# Designing a minibinder against a RelE/StbE family toxin

The target is a bacterial addiction module toxin of the RelE/StbE family.

Target sequence: MLKPIHLRLFEKEVVKAKKRGKDIEKLKEVMKLLTLDGPLPPKNRNHKLKGDYVGYWECHIEPDWLLVYKKTETEIIFARTGSHSDLF

Starting binder sequence: DKIEEYKDVAYHAYFTFLFLVDENGKNPRARREFRAIEEFAIEVYDADDLETIERLFRKRIPRFRRIARRTKNPYVARRLRRFLRRAEELLRQ

Predicted complex (target, then binder):
């Protein structure tokens, strides 16, 4: 089980997602799977990021609702969440 | 700045409660209490001046204090007491 770490920007972006009417239970389910260091289902389209985000992963909670995270041996860092246009 | 400190406190409170309370299968009182924290975080997110934010904090503290006293969940009580302590510290500055 990984130790979850979350950035202040991430916590703000969760509030923004709720304001936009997103179902935060979907985010919680994906975060729980990642914290347990388990595989994500194919629908989440989990993949590595490049460029400025080298070392980070991206998955899809919904087609245009992304979760950006980084894993170490012991920790998982939840960095960003939001639409592609908000994040990139 | 002090506006961002208030906002961080509200966002963190919402976020920590998000994983303490299982909305699926929880009783209506627990759901209403969580929703109060959620609505507060949204109101603070939308505020853009110190006077409005401090008014929002002062308005909501009595309800959160009441929830902290009445809850049978020790993790909820501990998180609310932590929030209340930090909120009251900011209001005193």
């Amino acid at each position: 089980m990984l130790k979850p770490i979350h950035l202040r920007l991430f916590e703000k972006e969760v509030v923004k997602a709720k304001k936009r009417g997103k179902d935060i239970e979907k985010l919680k389910e994906v975060m729980k799977l990642l914290t347990l260091d388990g595989p994500l289902p194919p629908k989440n389209r989990n993949h590595k990021l490049k460029g400025d985000y080298v070392g980070y992963w991206e998955c899809h909670i919904e087609p245009d609702w992304l979760l950006v995270y980084k894993k170490t041996e012991t920790e998982i860092i939840f960095a960003r969440t939001g639409s592609h246009s908000d994040l990139f | 700045d002090k506006i961002e400190e208030y906002k961080d406190v509200a966002y963190h409170a919402y976020f920590t409660f998000l994983f303490l309370v299982d909305e699926n299968g929880k009783n209506p009182r627990a759901r209403r209490e969580f929703r109060a924290i959620e609505e507060f975080a949204i109101e603070v997110y939308d505020a853009d001046d110190l006077e409005t934010i401090e008014r929002l904090f002062r308005k909501r503290i009595p309800r959160f204090r009441r929830i902290a006293r009445r809850t049978k969940n020790p993790y909820v009580a501990r998180r609310l007491r932590r929030f209340l302590r930090r909120a009251e510290e900011l209001l005193r500055q």

All structures and outcomes described here are model predictions, and none comes from an experiment.

## 1. D22P

The binder's Asp22 sits in the loop after helix 1, near the target's similarly charged Glu25. D22P is predicted to strengthen the interaction, and this candidate becomes the working design. Proline makes no lasting target contact, and the binder's Leu18 and Val21 each give up a contact with target Lys28. The gain probably comes from removing repulsion and stiffening the loop.

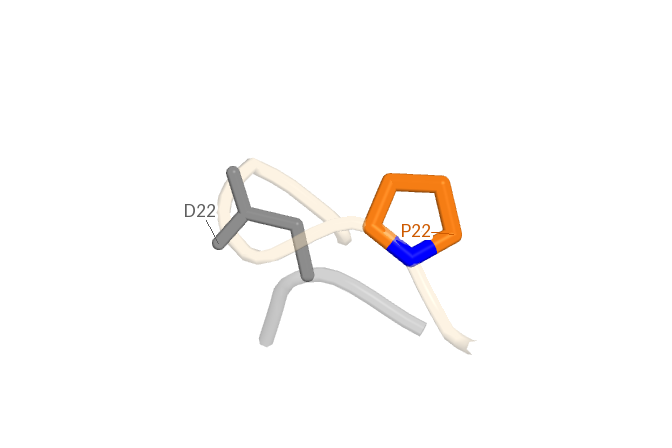
D22P, with no target residue near enough to draw; close-ups show old side chains in gray, new ones in orange and target residues in blue. The close-ups each come from a single predicted structure, whose polar contacts are dashed; a bond that most other predictions lack is treated as absent in the text.

## 2. F15L, I67L and T71A

The binder's Phe15, on helix 1, rests against target His6, Phe10, Glu11, Val14 and Met31, while its Ile67 (helix 3) and Thr71 (a loop) make no regular target contact. Should these mutations be adopted, the target is expected to be held far more weakly. No reliable binding arrangement emerges. Only F15L lies at the interface, but the other two could affect the fold, so the cause is unresolved.

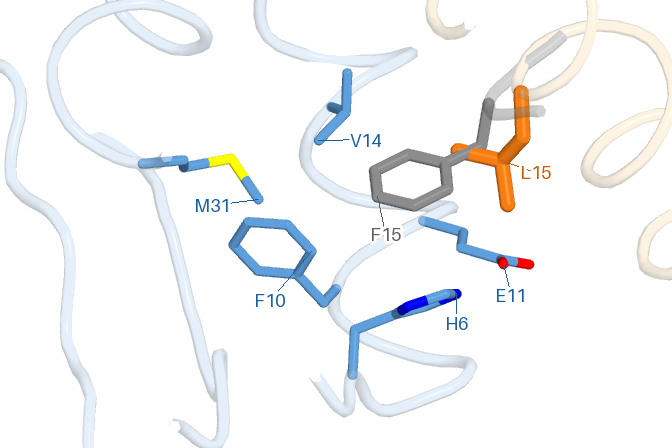
F15L, overlaid on the working design's pose, with target His6, Phe10, Glu11, Val14 and Met31.

## 3. Y11F

The binder's Tyr11, on helix 1, lies against target Glu11, Lys12 and Val15. For the Y11F variant, predicted binding is much worse, and the complex has no dependable structure. Only a hydroxyl is removed, and the contacts do not explain so large an effect.

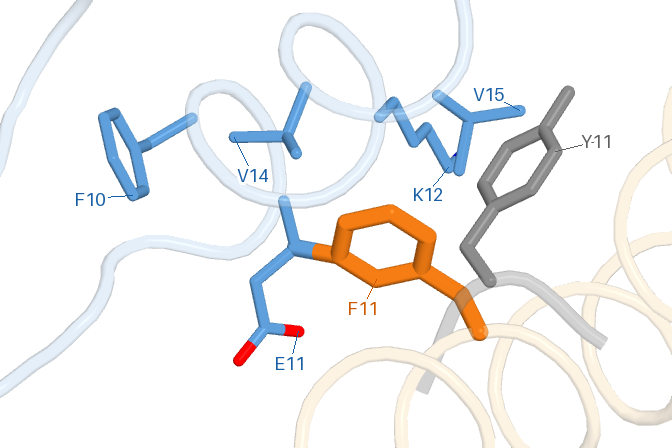
Y11F with target Phe10, Glu11, Lys12, Val14 and Val15.

## 4. Y11F, F15W and F19E

Alongside binder positions 11 and 15, this candidate changes Phe19, which touches target Lys28 and Met31 from helix 1. Together the mutations greatly weaken the predicted interaction. The binder shifts: Trp15 reaches target Lys28 but misses Phe10, Glu11 and Val14, and Glu19 loses target Met31. The binder's His12 also loses its hydrogen bond to target Glu11. Added bulk and charge may push helix 1 out of place, though no one mutation can be blamed.

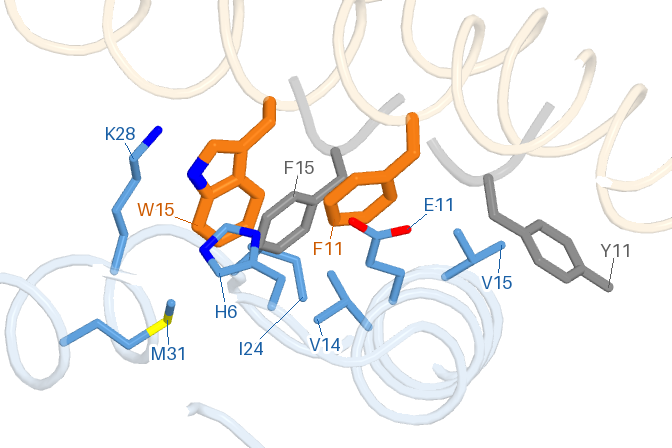
F15W and Y11F with target His6, Glu11, Val14, Val15, Ile24, Lys28 and Met31.

## 5. F19M

Here the binder's Phe19, which meets target Lys28 and Met31, changes alone. With F19M, the target is predicted to be held about as tightly, and the working design stays. Methionine keeps both contacts, suggesting that a long nonpolar chain can stand in for the ring.

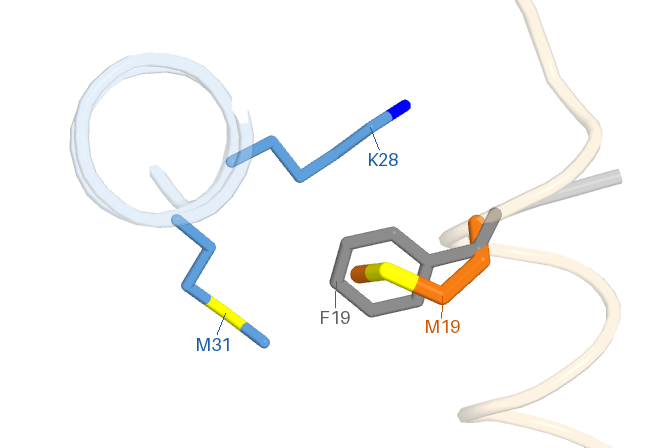
F19M with target Lys28 and Met31.

## 6. Y45D

The binder's Tyr45, on helix 2, spreads across target Lys12, Val15, Lys16 and Lys19. The Y45D variant binds much the same in the model and is not kept. Aspartate still touches target Val15 and forms salt bridges with Lys16 and Lys19, so charge attraction plausibly makes up for the lost ring.

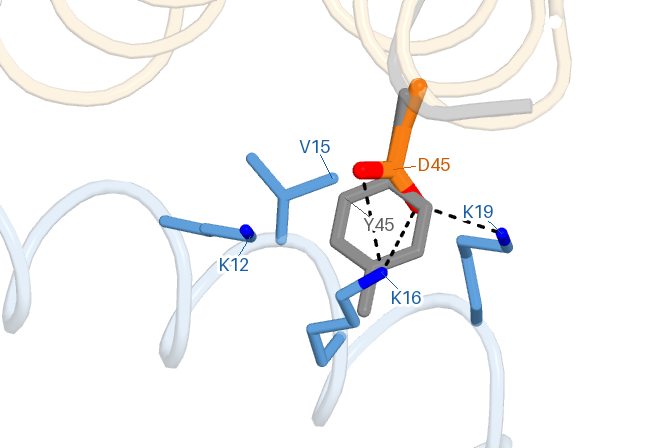
Y45D with target Lys12, Val15, Lys16 and Lys19.

## 7. F15V

The binder's Phe15 contacts the largely nonpolar patch of target His6, Phe10, Glu11, Val14 and Met31. F15V strengthens the predicted interaction and joins the working design. Valine keeps target His6, Glu11 and Val14, while the binder's Leu18 regains target Lys28 and its Phe19 reaches target Lys32. A compact side chain may let the neighbors settle better, despite touching less itself.

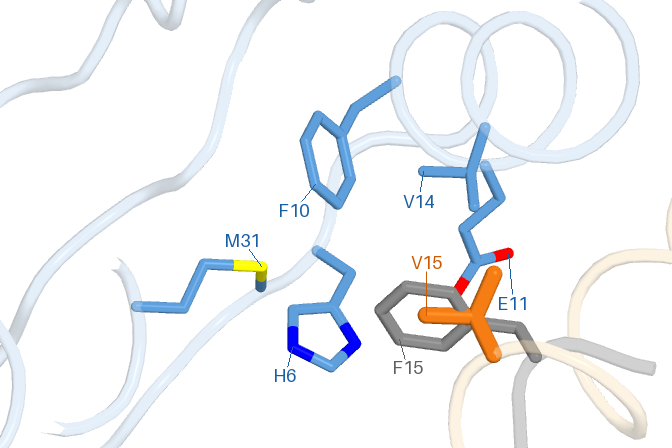
F15V with target His6, Phe10, Glu11, Val14 and Met31.

## 8. F19E

The binder's Phe19 now lies against target Lys28, Met31 and Lys32. Should F19E be adopted, the predicted hold becomes far weaker, with no trustworthy placement of the binder. The lysines might seem to invite an acid, but their stems are hydrocarbon. Together with target Met31, they probably form a surface that needs nonpolar cover.

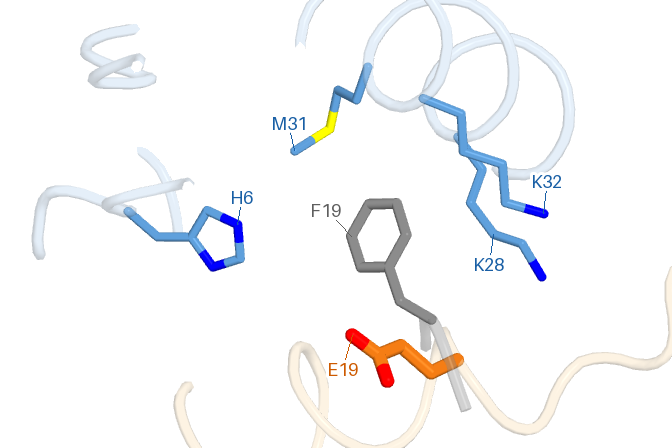
F19E, overlaid on the working design's pose, with target His6, Lys28, Met31 and Lys32.

## 9. Y11R

The binder's Tyr11 still touches target Glu11, Lys12 and Val15. For the Y11R variant, modelled binding is far worse. Arginine keeps those contacts but brings positive charge near target Arg8 and Lys12, and the binder's Phe19 slips off target Lys28 and Lys32. Repulsion is the likely cause.

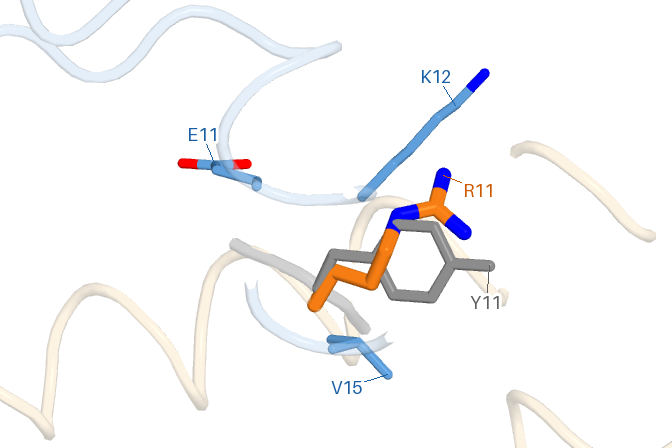
Y11R with target Glu11, Lys12 and Val15.

## 10. Y11A

This candidate trims the same binder tyrosine, beside target Glu11, Lys12 and Val15, to a methyl group. Y11A is predicted to weaken the interaction and is set aside. Alanine cannot reach target Val15, and the binder's Phe19 loses target Lys32. New salt bridges from binder Glu4 and Asp8 to target Lys12 apparently fail to compensate. Alanine costs less than phenylalanine did, which argues against simply ranking side chains here by size.

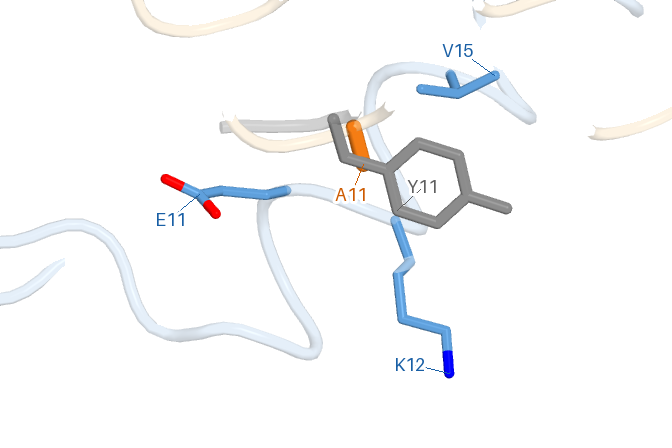
Y11A with target Glu11, Lys12 and Val15.

## 11. L18W

The binder's Leu18, late in helix 1, nestles against target Ile24 and Lys28 and makes a backbone hydrogen bond to that lysine. With L18W, the target is expected to be held much more weakly. The model finds no convincing complex, probably because tryptophan is too bulky for this spot.

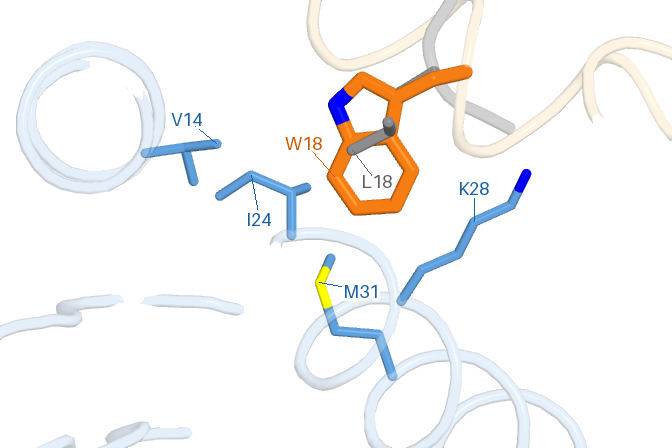
L18W with target Val14, Ile24, Lys28 and Met31.

## 12. E23S, A30L and Y45D

The binder's loop residue Glu23 forms a salt bridge with target Lys32 but sits near the acidic Glu25 and Glu29. On binder helix 2, Ala30 makes no regular target contact, and Tyr45 covers target Lys12, Val15, Lys16 and Lys19. This variant is predicted to bind better, and all three mutations enter the working design.

Ser23 hydrogen-bonds to target Glu25, Leu30 makes no lasting contact, and Asp45 touches target Val15 and pairs with Lys19. The binder's Tyr14 also gains target Val14. Trading repulsion for a hydrogen bond is a plausible explanation, since Y45D alone was neutral earlier, but the credit belongs to the set.

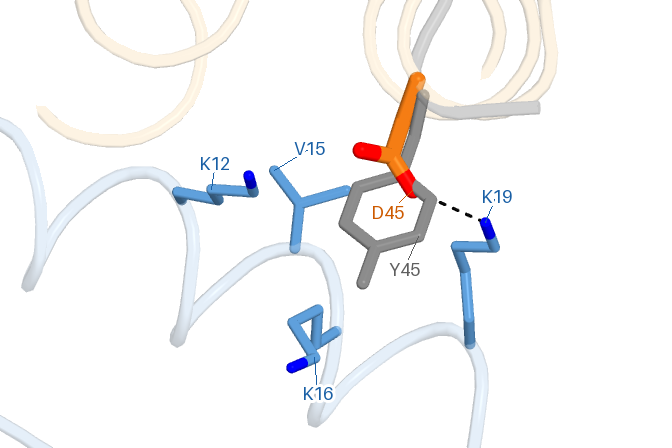
Y45D with target Lys12, Val15, Lys16 and Lys19.

## 13. P22Q, S23W and E38F

In the binder's loop, Pro22 grazes target Lys28 and Ser23 bonds to target Glu25; on helix 2, Glu38 forms a salt bridge with target Lys18. These mutations sharply weaken the predicted interaction, leaving no credible bound structure. They remove a loop constraint and two polar partners at once, and any of these losses could matter.

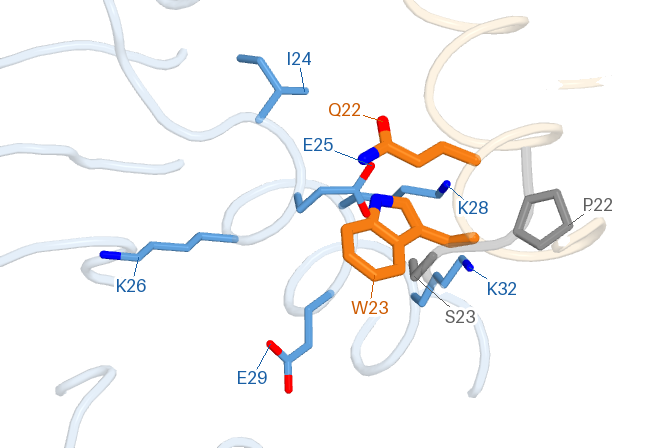
S23W and P22Q, overlaid on the working design's pose, with target Ile24, Glu25, Lys26, Lys28, Glu29 and Lys32.

## 14. Y11A

Y11A returns on the updated working design, where binder Tyr11 still meets target Glu11, Lys12 and Val15. This time the predicted hold is about equally tight, and the tyrosine stays. Alanine again loses target Val15, and binder Asp8 again pairs with target Lys12, but binder Phe19 now keeps its contacts. The cost of a mutation seems to depend on the surrounding design.

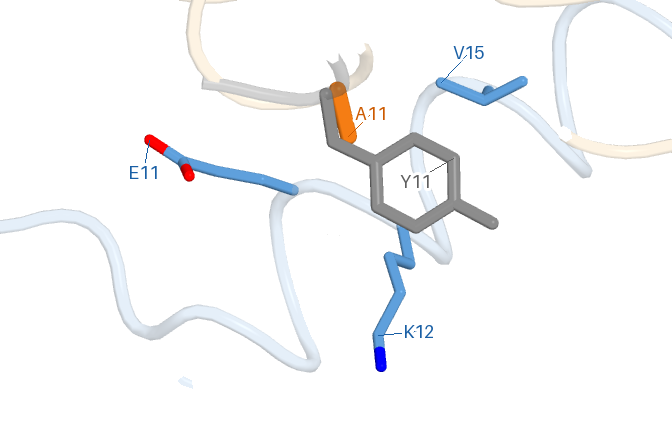
Y11A in the updated design, with target Glu11, Lys12 and Val15.

## 15. Y11A, F19M and R32A

Besides trimming Tyr11, this candidate changes the binder's Phe19, now against target His6, Lys28, Met31 and Lys32, and its Arg32, which makes no regular target contact from helix 2. The variant binds essentially no differently in the model and is not kept. Ala11 behaves as before, Met19 loses only target His6, and Ala32 adds no contact. This agrees with the neutral results for F19M and the latest Y11A.

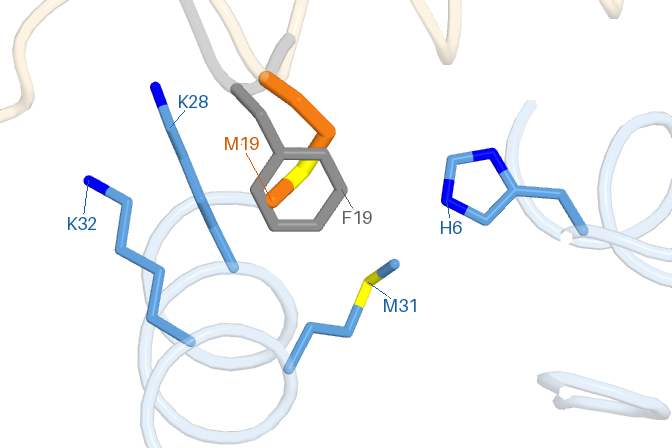
F19M with target His6, Lys28, Met31 and Lys32.

## 16. P22Q

The binder's Pro22, which only brushes target Lys28, now changes alone. P22Q is predicted to weaken the interaction severely, with no dependable placement on the target. Glutamine is uncharged, so avoiding repulsion is apparently not enough, and proline likely helps by shaping the loop. This mutation could by itself account for the result of candidate 13.

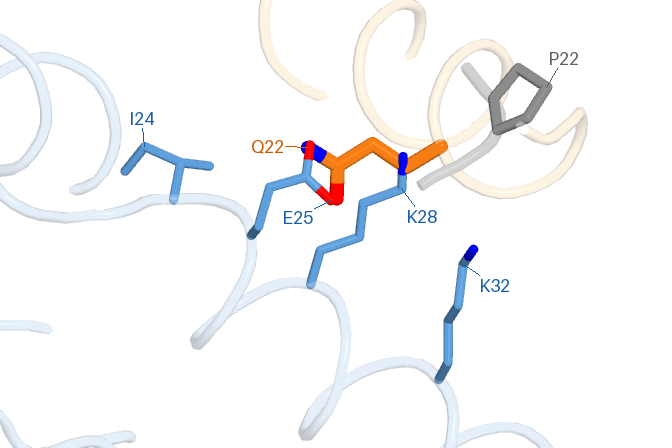
P22Q, overlaid on the working design's pose, with target Ile24, Glu25, Lys28 and Lys32.

## 17. S23T, A41Q and I42V

The binder's Ser23 bonds to target Glu25, while on helix 2 its Ala41 just reaches target Val15 and its Ile42 rests on target Lys19. Should these mutations be adopted, the expected hold is far weaker, and no reliable complex forms in the model. Threonine may distort the loop, glutamine may crowd the interface, or valine may fall short; their effects cannot be separated.

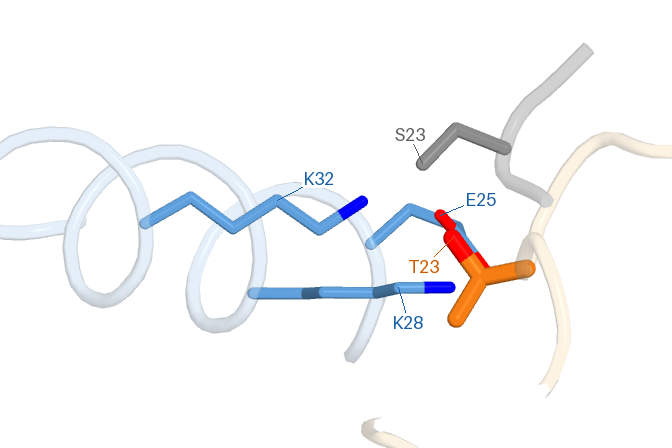
S23T, overlaid on the working design's pose, with target Glu25, Lys28 and Lys32.

## What the target wants

Candidate 12 is the best overall, carrying F15V, D22P, E23S, A30L and Y45D. It is predicted to bind far better than the starting design, and its interface is modelled with confidence.

Final binder sequence: DKIEEYKDVAYHAYVTFLFLVPSNGKNPRLRREFRAIEEFAIEVDDADDLETIERLFRKRIPRFRRIARRTKNPYVARRLRRFLRRAEELLRQ

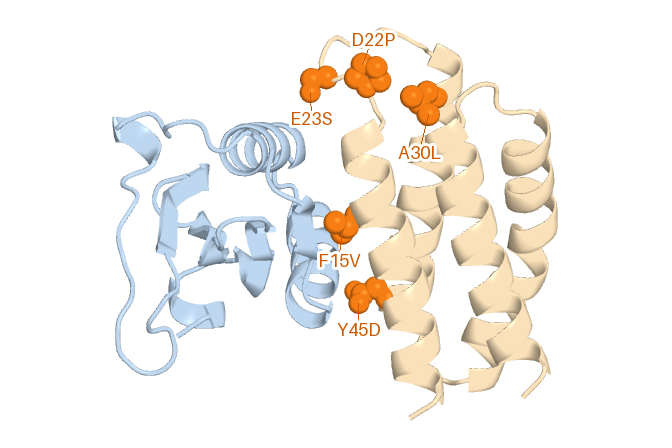
The final complex, with the target in pale blue, the binder in pale orange and side chains that differ from the start as orange spheres.

The predictions favor a nonpolar face on binder helix 1: compact valine at 15 against target His6, Glu11 and Val14, leucine at 18 against Ile24 and Lys28, and phenylalanine or methionine at 19 across Lys28, Met31 and Lys32. Tyrosine is the safest choice at 11, although alanine is tolerated in the final design.

In the binder's loop, they favor proline at 22 and, less certainly, a small hydrogen-bonding serine at 23 beside target Glu25. Polar contacts complete the interface: binder Asp8 pairs with target Arg8, His12 with Glu11, Glu38 with Lys18, and Asp45 and Asp46 with Lys19. None of these is shown individually to be essential, and tyrosine serves about as well at 45.

The predictions disfavor arginine or phenylalanine at binder position 11, tryptophan at 18, glutamate at 19, and glutamine or aspartate at 22. Acids appear to suit the lysines facing helix 2, but not the nonpolar surface around target Met31 or the acidic neighborhood of target Glu25.